User: The target is a GDSL-like protein from unclassified Pelagibacteraceae.

Target sequence: MKRVLIFGDSNSWGYTDQDNGHRYEKRWPVLLNQELIQKGINIEILEDCLPGRTTNIDDLQDGTHLNGAKVLKSSLLSHSPIDFVLILLGTNDLKIRFQRSAENIADGIKELIQIVFETNSGTGSWHDQNKSKLIIICPPALGEKSNDPTWLNFDEWVGGLDKSKQLYYSFEKVCSHMGVDLIDASQFCQSSNIDPIHWSKPMHQKFSQNLAKILEQKIKL

Starting binder sequence: SYLDIPDDEMTEELAQLMAAEYDRRAAELAANGEDEDLAEYRARVREKLRRLARRGVIPPSFLF

Structure prediction before any mutation:
């Protein structure tokens, strides 16, 4: 049985553009699990996704528990053994209060990569020193409404749209340097036009179907 | 205006109506080029929603 940990934020948790914060039952981690099982892969998807989670920066407004780097090691060890870790983060780092460039956010991803490389969460016993395999998923850009002054949350996300379009370039440099697989979510997912931070229900399905094909290839011997 | 209702009289239903009123009013201010009034109105509505969430009148998800 392959065990896959998904470490993500609101879009992986299932906060959609339409459900007013109710968790979407058919969120992409759930669909991914179903798709891979239908392909004959013996797999267990482990979800550790939290609305508001950042890569590696404390949110002094909404709580330091949202800092991904502070909790990733505990998540890795408590869910071990893990064959693959999928990290989909970076969107919440775009909030203006963090004052982060795309490069700063990619440095946050670099710290998360280092934690995975240094944590014995891989296959085998508790005493083995195996590491989990790691895939970074770069989130899609924010929706265009994020730059519309009529949007209620405009002030929180000032400058975020432009920064979000730069994320993949910065993530690619980090992941290439560190030898880590990188998936560009924007190839088969986009943020909602209604809620420019979150995904629509159709995007959950489209993303899961495309990710299942990619992950199937990486699982093959 | 729903914005003028005292916080201790607000309900989740009234907060939903305030959010709907916001969408219409913000569009009018933008169309009229009243950028400073729009920014002030947006800030007032958002701050009220934050207070209501802290009081448990609305779920925190109102703020996403």
């Amino acid at each position: 049985m392959k065990r896959v940990l998904i470490f993500g934020d609101s879009n992986s948790w299932g906060y959609t553009d339409q459900d007013n914060g109710h968790r979407y039952e058919k969120r992409w981690p759930v669909l991914l699990n179903q798709e891979l099982i239908q392909k004959g892969i013996n797999i267990e998807i482990l979800e550790d996704c939290l609305p508001g989670r950042t890569t590696n920066i404390d949110d002094l407004q909404d709580g330091t528990h949202l800092n991904g780097a502070k909790v990733l090691k505990s998540s890795l060890l408590s869910h071990s053994p893990i064959d693959f870790v999928l990290i989909l983060l970076g969107t919440n780092d775009l909030k203006i209060r963090f004052q982060r460039s795309a490069e700063n956010i990619a440095d946050g991803i670099k710290e998360l990569i280092q934690i995975v490389f240094e944590t014995n969460s891989g296959t085998g016993s508790w005493h083995d020193q195996n590491k989990s395999k790691l895939i970074i998923i770069c989130p899609p850009a924010l929706g265009e409404k994020s730059n519309d002054p009529t949007w209620l949350n405009f002030d929180e996300w000032v400058g975020g749209l432009d920064k979000s379009k730069q994320l993949y370039y910065s993530f690619e440099k980090v992941c290439s340097h560190m030898g880590v697989d990188l998936i560009d979510a924007s190839q088969f997912c986009q943020s909602s036009n209604i809620d420019p931070i979150h995904w629509s229900k159709p995007m959950h399905q489209k993303f899961s179907q495309n990710l299942a094909k990619i992950l199937e290839q990486k699982i093959k011997l | 205006s729903y914005l003028d209702i005292p916080d201790d009289e607000m309900t989740e239903e009234l907060a939903q109506l305030m959010a709907a009123e916001y969408d219409r009013r913000a569009a009018e201010l933008a169309a009229n080029g009243e950028d400073e009034d729009l920014a002030e109105y947006r800030a007032r509505v958002r701050e009220k929603l934050r207070r209501l969430a802290r009081r448990g009148v609305i779920p925190p998800s109102f703020l996403f």

Expert: Every structure and outcome here is a computed view of the interface, not a laboratory measurement.

User: If the binder's Arg42→Val were the only difference from the starting template, would binding stay the same?

Expert: No, it is predicted to fall sharply. From the binder's second helix, Arg42 hydrogen-bonds to the backbone of the target's Pro149, lies against Leu152 and Phe154, and forms a salt bridge with Asp155. Valine is short and nonpolar, so it probably cannot replace these links, and the mutant has no reliable placement.

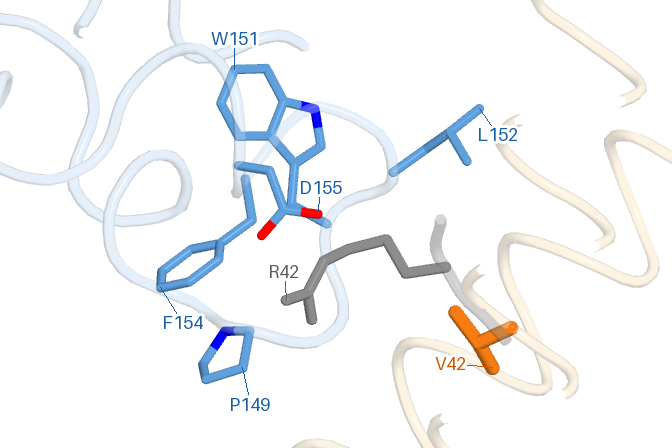
Arg42→Val laid onto the template's pose near Pro149, Leu152, Phe154 and Asp155, with the old side chain gray, the new one orange and target residues blue. Throughout, dashed lines are the polar contacts of just the one model drawn; the text counts only contacts that most of the models share.

User: What's the verdict on Tyr22→Met, in the first helix?

Expert: Unfavourable, with much weaker predicted binding. Tyr22 hydrogen-bonds to the backbone of the target's Thr150 and rests against Thr150 and Leu152. Methionine keeps only Leu152. New contacts elsewhere, with the target's Asn20 and His22, apparently do not compensate.

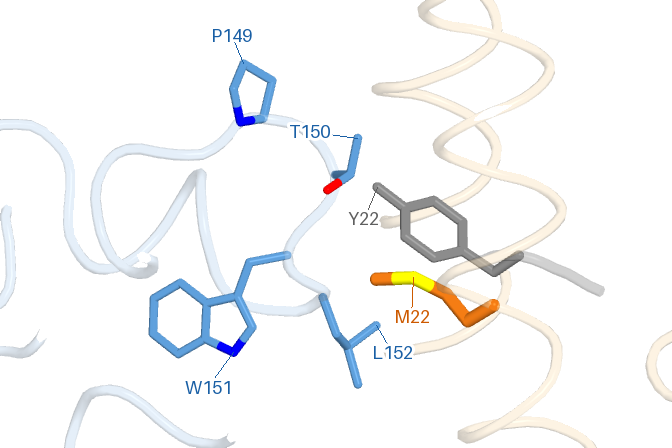
Tyr22→Met beside the target's Thr150 and Leu152.

User: How does Tyr22→Trp change affinity?

Expert: It is predicted to lower it. Tryptophan preserves the hydrogen bond and both nonpolar contacts, and also reaches the target's Trp151. The contacts don't explain the loss, though the larger ring may fit less comfortably.

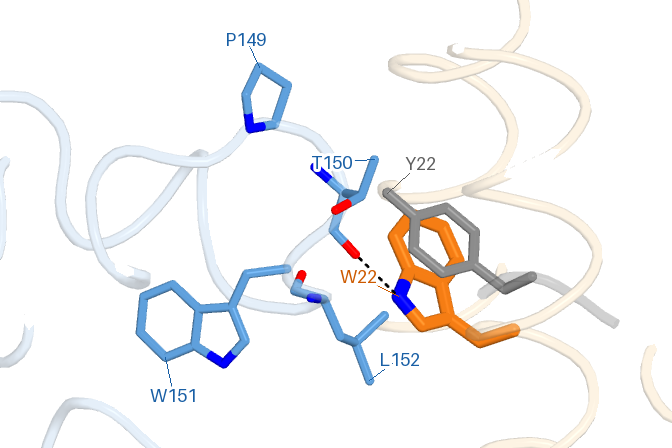
Tyr22→Trp with the target's Thr150, Trp151 and Leu152.

User: With only Arg42→Phe, would binding stay the same?

Expert: No, a steep drop is predicted, with no trustworthy bound arrangement. A ring might suit the target's Leu152 and Phe154, but it offers neither a hydrogen bond for Pro149 nor a charge for Asp155.

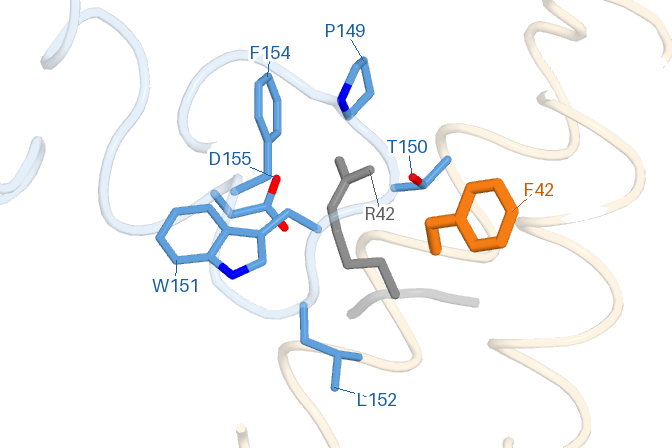
Arg42→Phe near the target's Pro149, Leu152, Phe154 and Asp155.

User: What's the verdict on Arg42→Thr?

Expert: Strongly unfavourable for predicted binding, and the binder's position becomes uncertain. Threonine can hydrogen-bond, but it is uncharged and probably too short to span the target's Pro149 and Asp155 as arginine does.

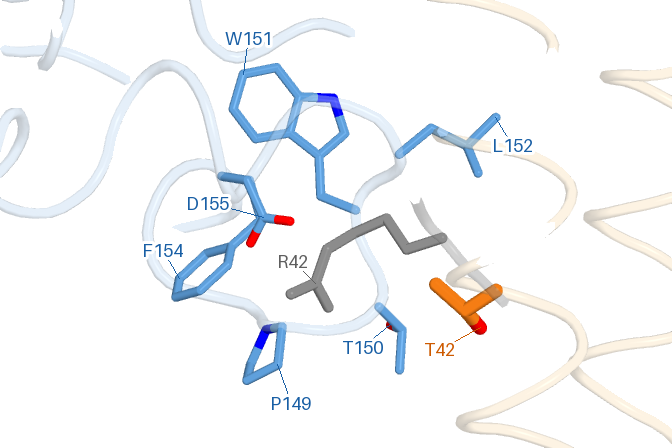
Arg42→Thr near the target's Pro149, Phe154 and Asp155.

User: How does Leu38→Ala affect affinity?

Expert: Predicted affinity is about unchanged. Leu38, in the second helix, touches the target's Pro149 and Thr150, while alanine makes no lasting contact. The binder's Ala26 also leaves Thr150, but its Glu12, Gln16 and Arg46 gain contacts. Either those compensate or leucine contributes little. The edit is not kept.

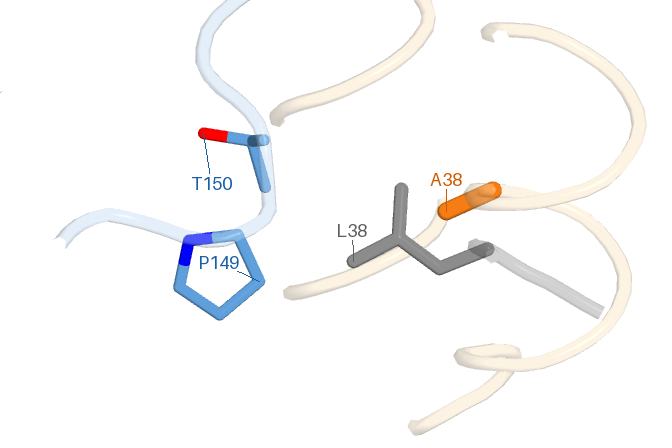
Leu38→Ala beside the target's Pro149 and Thr150.

User: If Arg46→Gln were the only difference, would binding hold steady?

Expert: No, it is predicted to weaken greatly, with no dependable placement. Arg46, one helical turn beyond Arg42, hydrogen-bonds to the target's Asn153 and pairs with Glu156. Glutamine is polar but shorter and neutral, which suggests that charge or reach matters here.

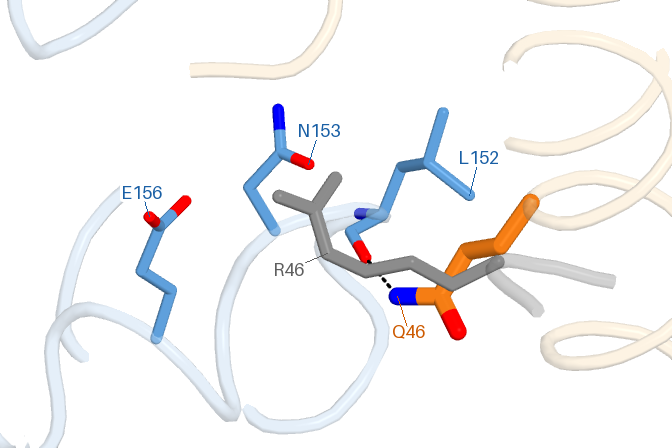
Arg46→Gln with the target's Leu152, Asn153 and Glu156.

User: What's the verdict on Arg42→Glu?

Expert: Unfavourable, with far weaker predicted binding and no settled pose. Glutamate would bring a negative charge toward the target's Asp155 and cannot donate a hydrogen bond to Pro149. Since neutral replacements also fare badly, losing arginine's interactions may matter more than any repulsion.

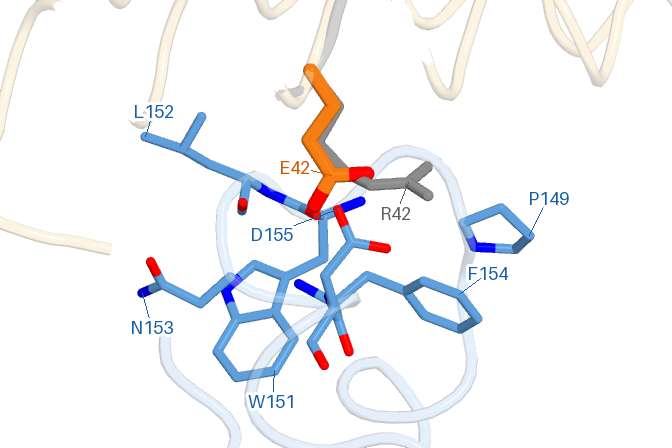
Arg42→Glu laid onto the template's pose near the target's Pro149 and Asp155.

User: What does Leu38→Phe do to affinity?

Expert: It lowers predicted affinity. Phenylalanine keeps the target's Thr150 but loses Pro149, and the binder's distant Ser61 trades the target's Tyr15 for Asn20. Alanine is tolerated here without either local contact, so the likelier problem is a bulky ring shifting the binder.

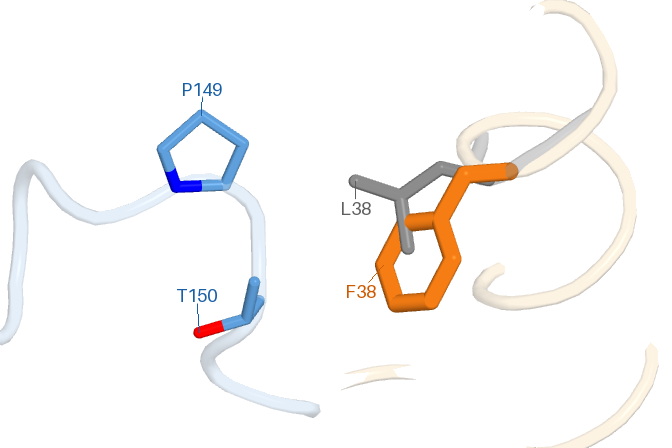
Leu38→Phe beside the target's Pro149 and Thr150.

User: Would binding stay the same with Ala26→Gln alone?

Expert: No, a large decrease is predicted, and the mutant cannot be placed with confidence. Ala26, in the first helix, sits against the target's Thr150. A gap that suits a methyl group may be too tight for glutamine.

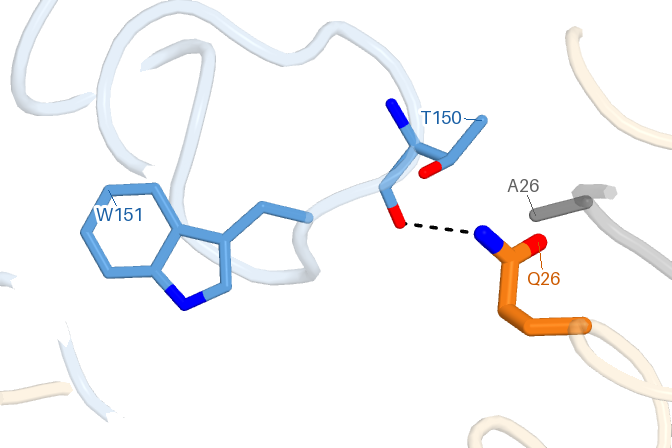
Ala26→Gln near the target's Thr150 and Trp151.

User: What's the verdict on Tyr22→Val?

Expert: Unfavourable, with weaker predicted binding. Like methionine, valine keeps the target's Leu152 and gives up Thr150. The binder's Arg46 also loses Asn153 and Glu156, while its Asp23 gains a salt bridge to the target's Lys145. The contacts don't show why valine costs less than methionine, but tyrosine seems to have the best mix of shape and hydrogen bonding.

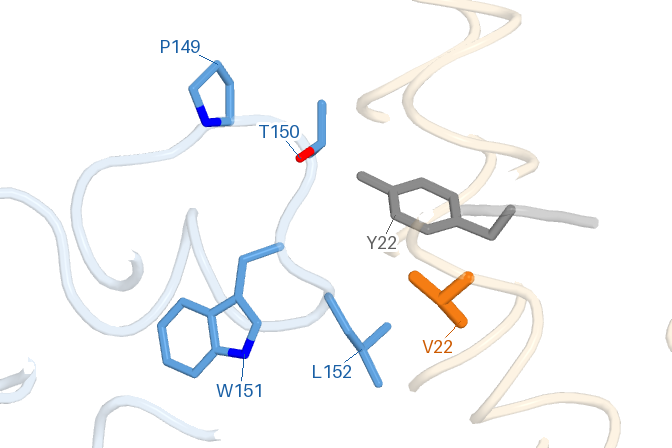
Tyr22→Val beside the target's Thr150 and Leu152.

User: How does Asp35→Met change affinity?

Expert: It raises predicted affinity. Asp35, in the second helix, has no stable partner on the target, whereas methionine lies against Pro149. A flexible, nonpolar chain plausibly suits proline's ring better than a carboxylate does. Elsewhere, the binder's Phe64 gains the target's Trp151 and Ile197, and its Arg50 is no longer close to the target's similarly charged Arg97. This mutant becomes the template.

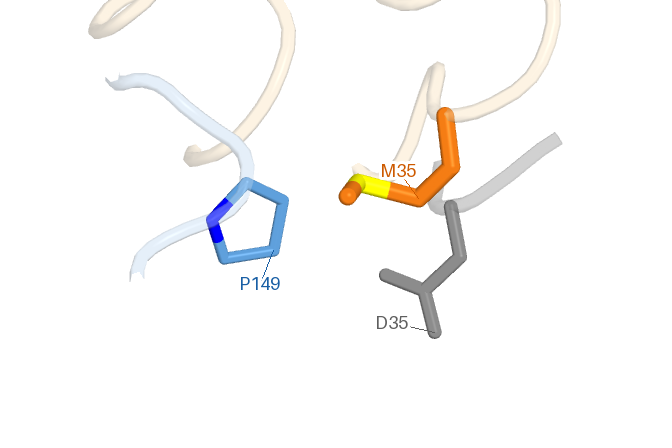
Asp35→Met beside the target's Pro149.

User: If Gln16→Ile were the only difference from this new template, would binding stay the same?

Expert: No, it is predicted to increase greatly. Gln16, in the first helix, only grazes the target's Asn20, while isoleucine settles against it. The binder's tail gains too: Pro59 meets the target's Gly21 and His22, and Phe64 forms a backbone hydrogen bond with Asn153, though Arg46 fits less closely against that residue. The compact, branched side chain may help seat this whole region. The template now carries both Met35 and Ile16.

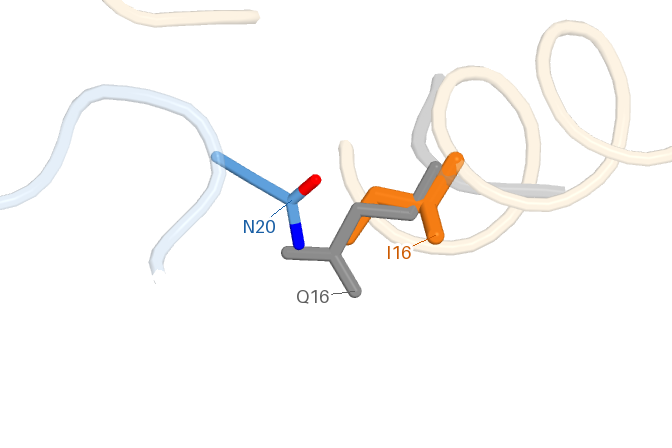
Gln16→Ile beside the target's Asn20.

User: What's the verdict on Phe64→Trp, at the binder's C-terminus?

Expert: Unfavourable: predicted binding weakens. Phe64 nestles among the target's Tyr15, Trp151, Asn153, Asp195, Ile197 and His198, with backbone hydrogen bonds to Asn153 and Trp157. Tryptophan retains only Tyr15 and His198, suggesting that it is too large to sit as deeply.

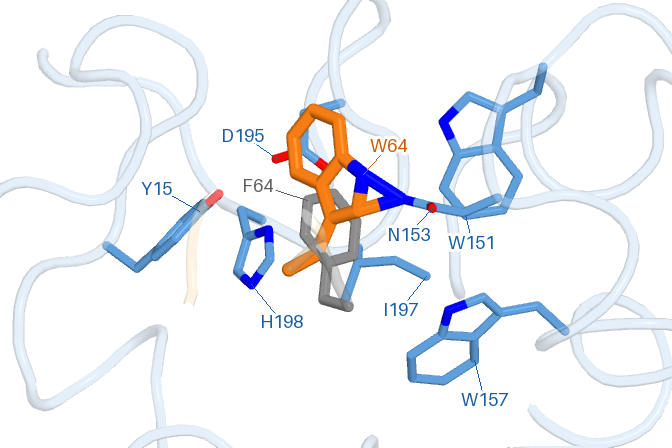
Phe64→Trp with the target's Tyr15, Trp151, Asn153, Trp157, Ile197 and His198.

User: How does Asp37→Glu affect affinity?

Expert: It leaves predicted affinity about the same. Neither residue makes a persistent target contact from this spot in the second helix, and the charge is conserved. The template keeps Asp37.

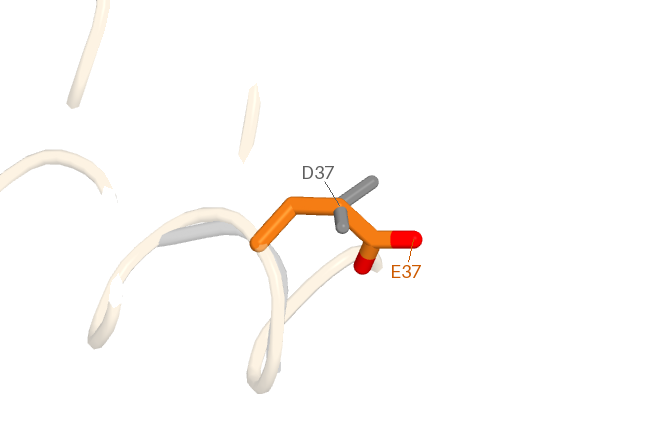
Asp37→Glu, with no target residue close enough to be drawn.

User: With Arg42→Phe as the only edit to the current template, would binding stay the same?

Expert: No, it is predicted to drop steeply, again without a credible pose. Arg42 still links the target's Pro149, Leu152, Phe154 and Asp155, and the gains from Met35 and Ile16 apparently cannot make up for its loss.

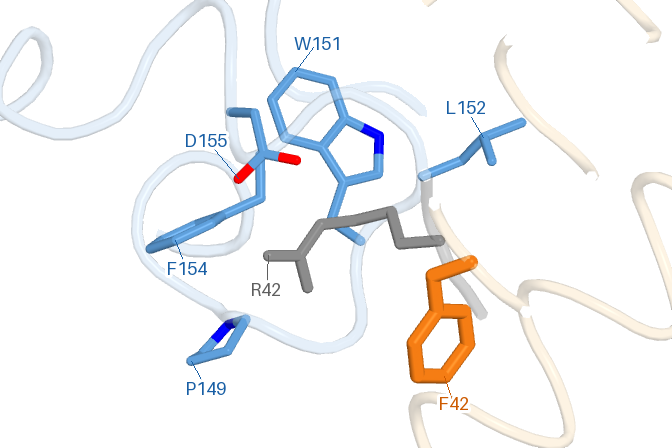
Arg42→Phe laid onto the template's pose near the target's Pro149, Leu152, Phe154 and Asp155.

User: What's the verdict on Arg50→Glu?

Expert: Unfavourable, with much weaker predicted binding. In this template Arg50, in the second helix, forms a salt bridge with the target's Glu156. Glutamate makes no lasting contact and is probably repelled. The binder's Arg46 also loses the target's Leu152, and its Tyr22 loses Trp151, so the disturbance seems to spread.

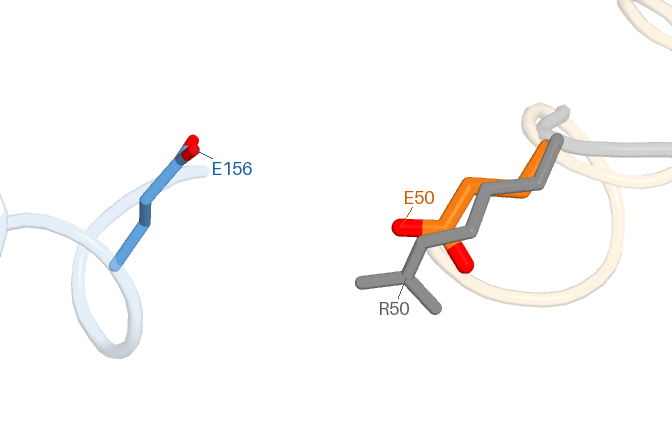
Arg50→Glu near the target's Glu156.

User: Which design is best overall?

Expert: The template carrying Asp35→Met and Gln16→Ile. It is predicted to bind far better than the starting binder, with a confidently modelled interface.

Final sequence: SYLDIPDDEMTEELAILMAAEYDRRAAELAANGEMEDLAEYRARVREKLRRLARRGVIPPSFLF

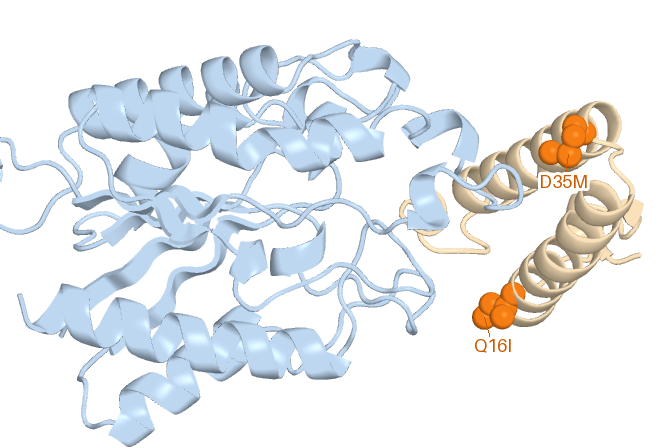
The final complex, with the target pale blue, the binder pale orange and the side chains that differ from the start as orange spheres.

User: What does this target want from a binder?

Expert: The predictions favour long, positive side chains along the target's stretch from Pro149 to Glu156: binder Arg42 for Asp155 and the Pro149 backbone, Arg46 for Asn153 and Glu156, and Arg50 for Glu156. Beside them, they favour tyrosine at binder position 22, hydrogen-bonded to Thr150, and a small residue at 26.

They also favour nonpolar contacts from Met35 to the target's Pro149 and from Ile16 to its Asn20, with Phe64 tucked among its Tyr15, Trp151, Ile197 and His198. Binder position 38 accepts leucine or alanine, and 37 accepts either acidic residue.

The predictions argue against replacing those arginines, placing acidic residues opposite Asp155 or Glu156, trading Tyr22 for a nonaromatic residue, and adding bulk at binder positions 22, 26, 38 or 64.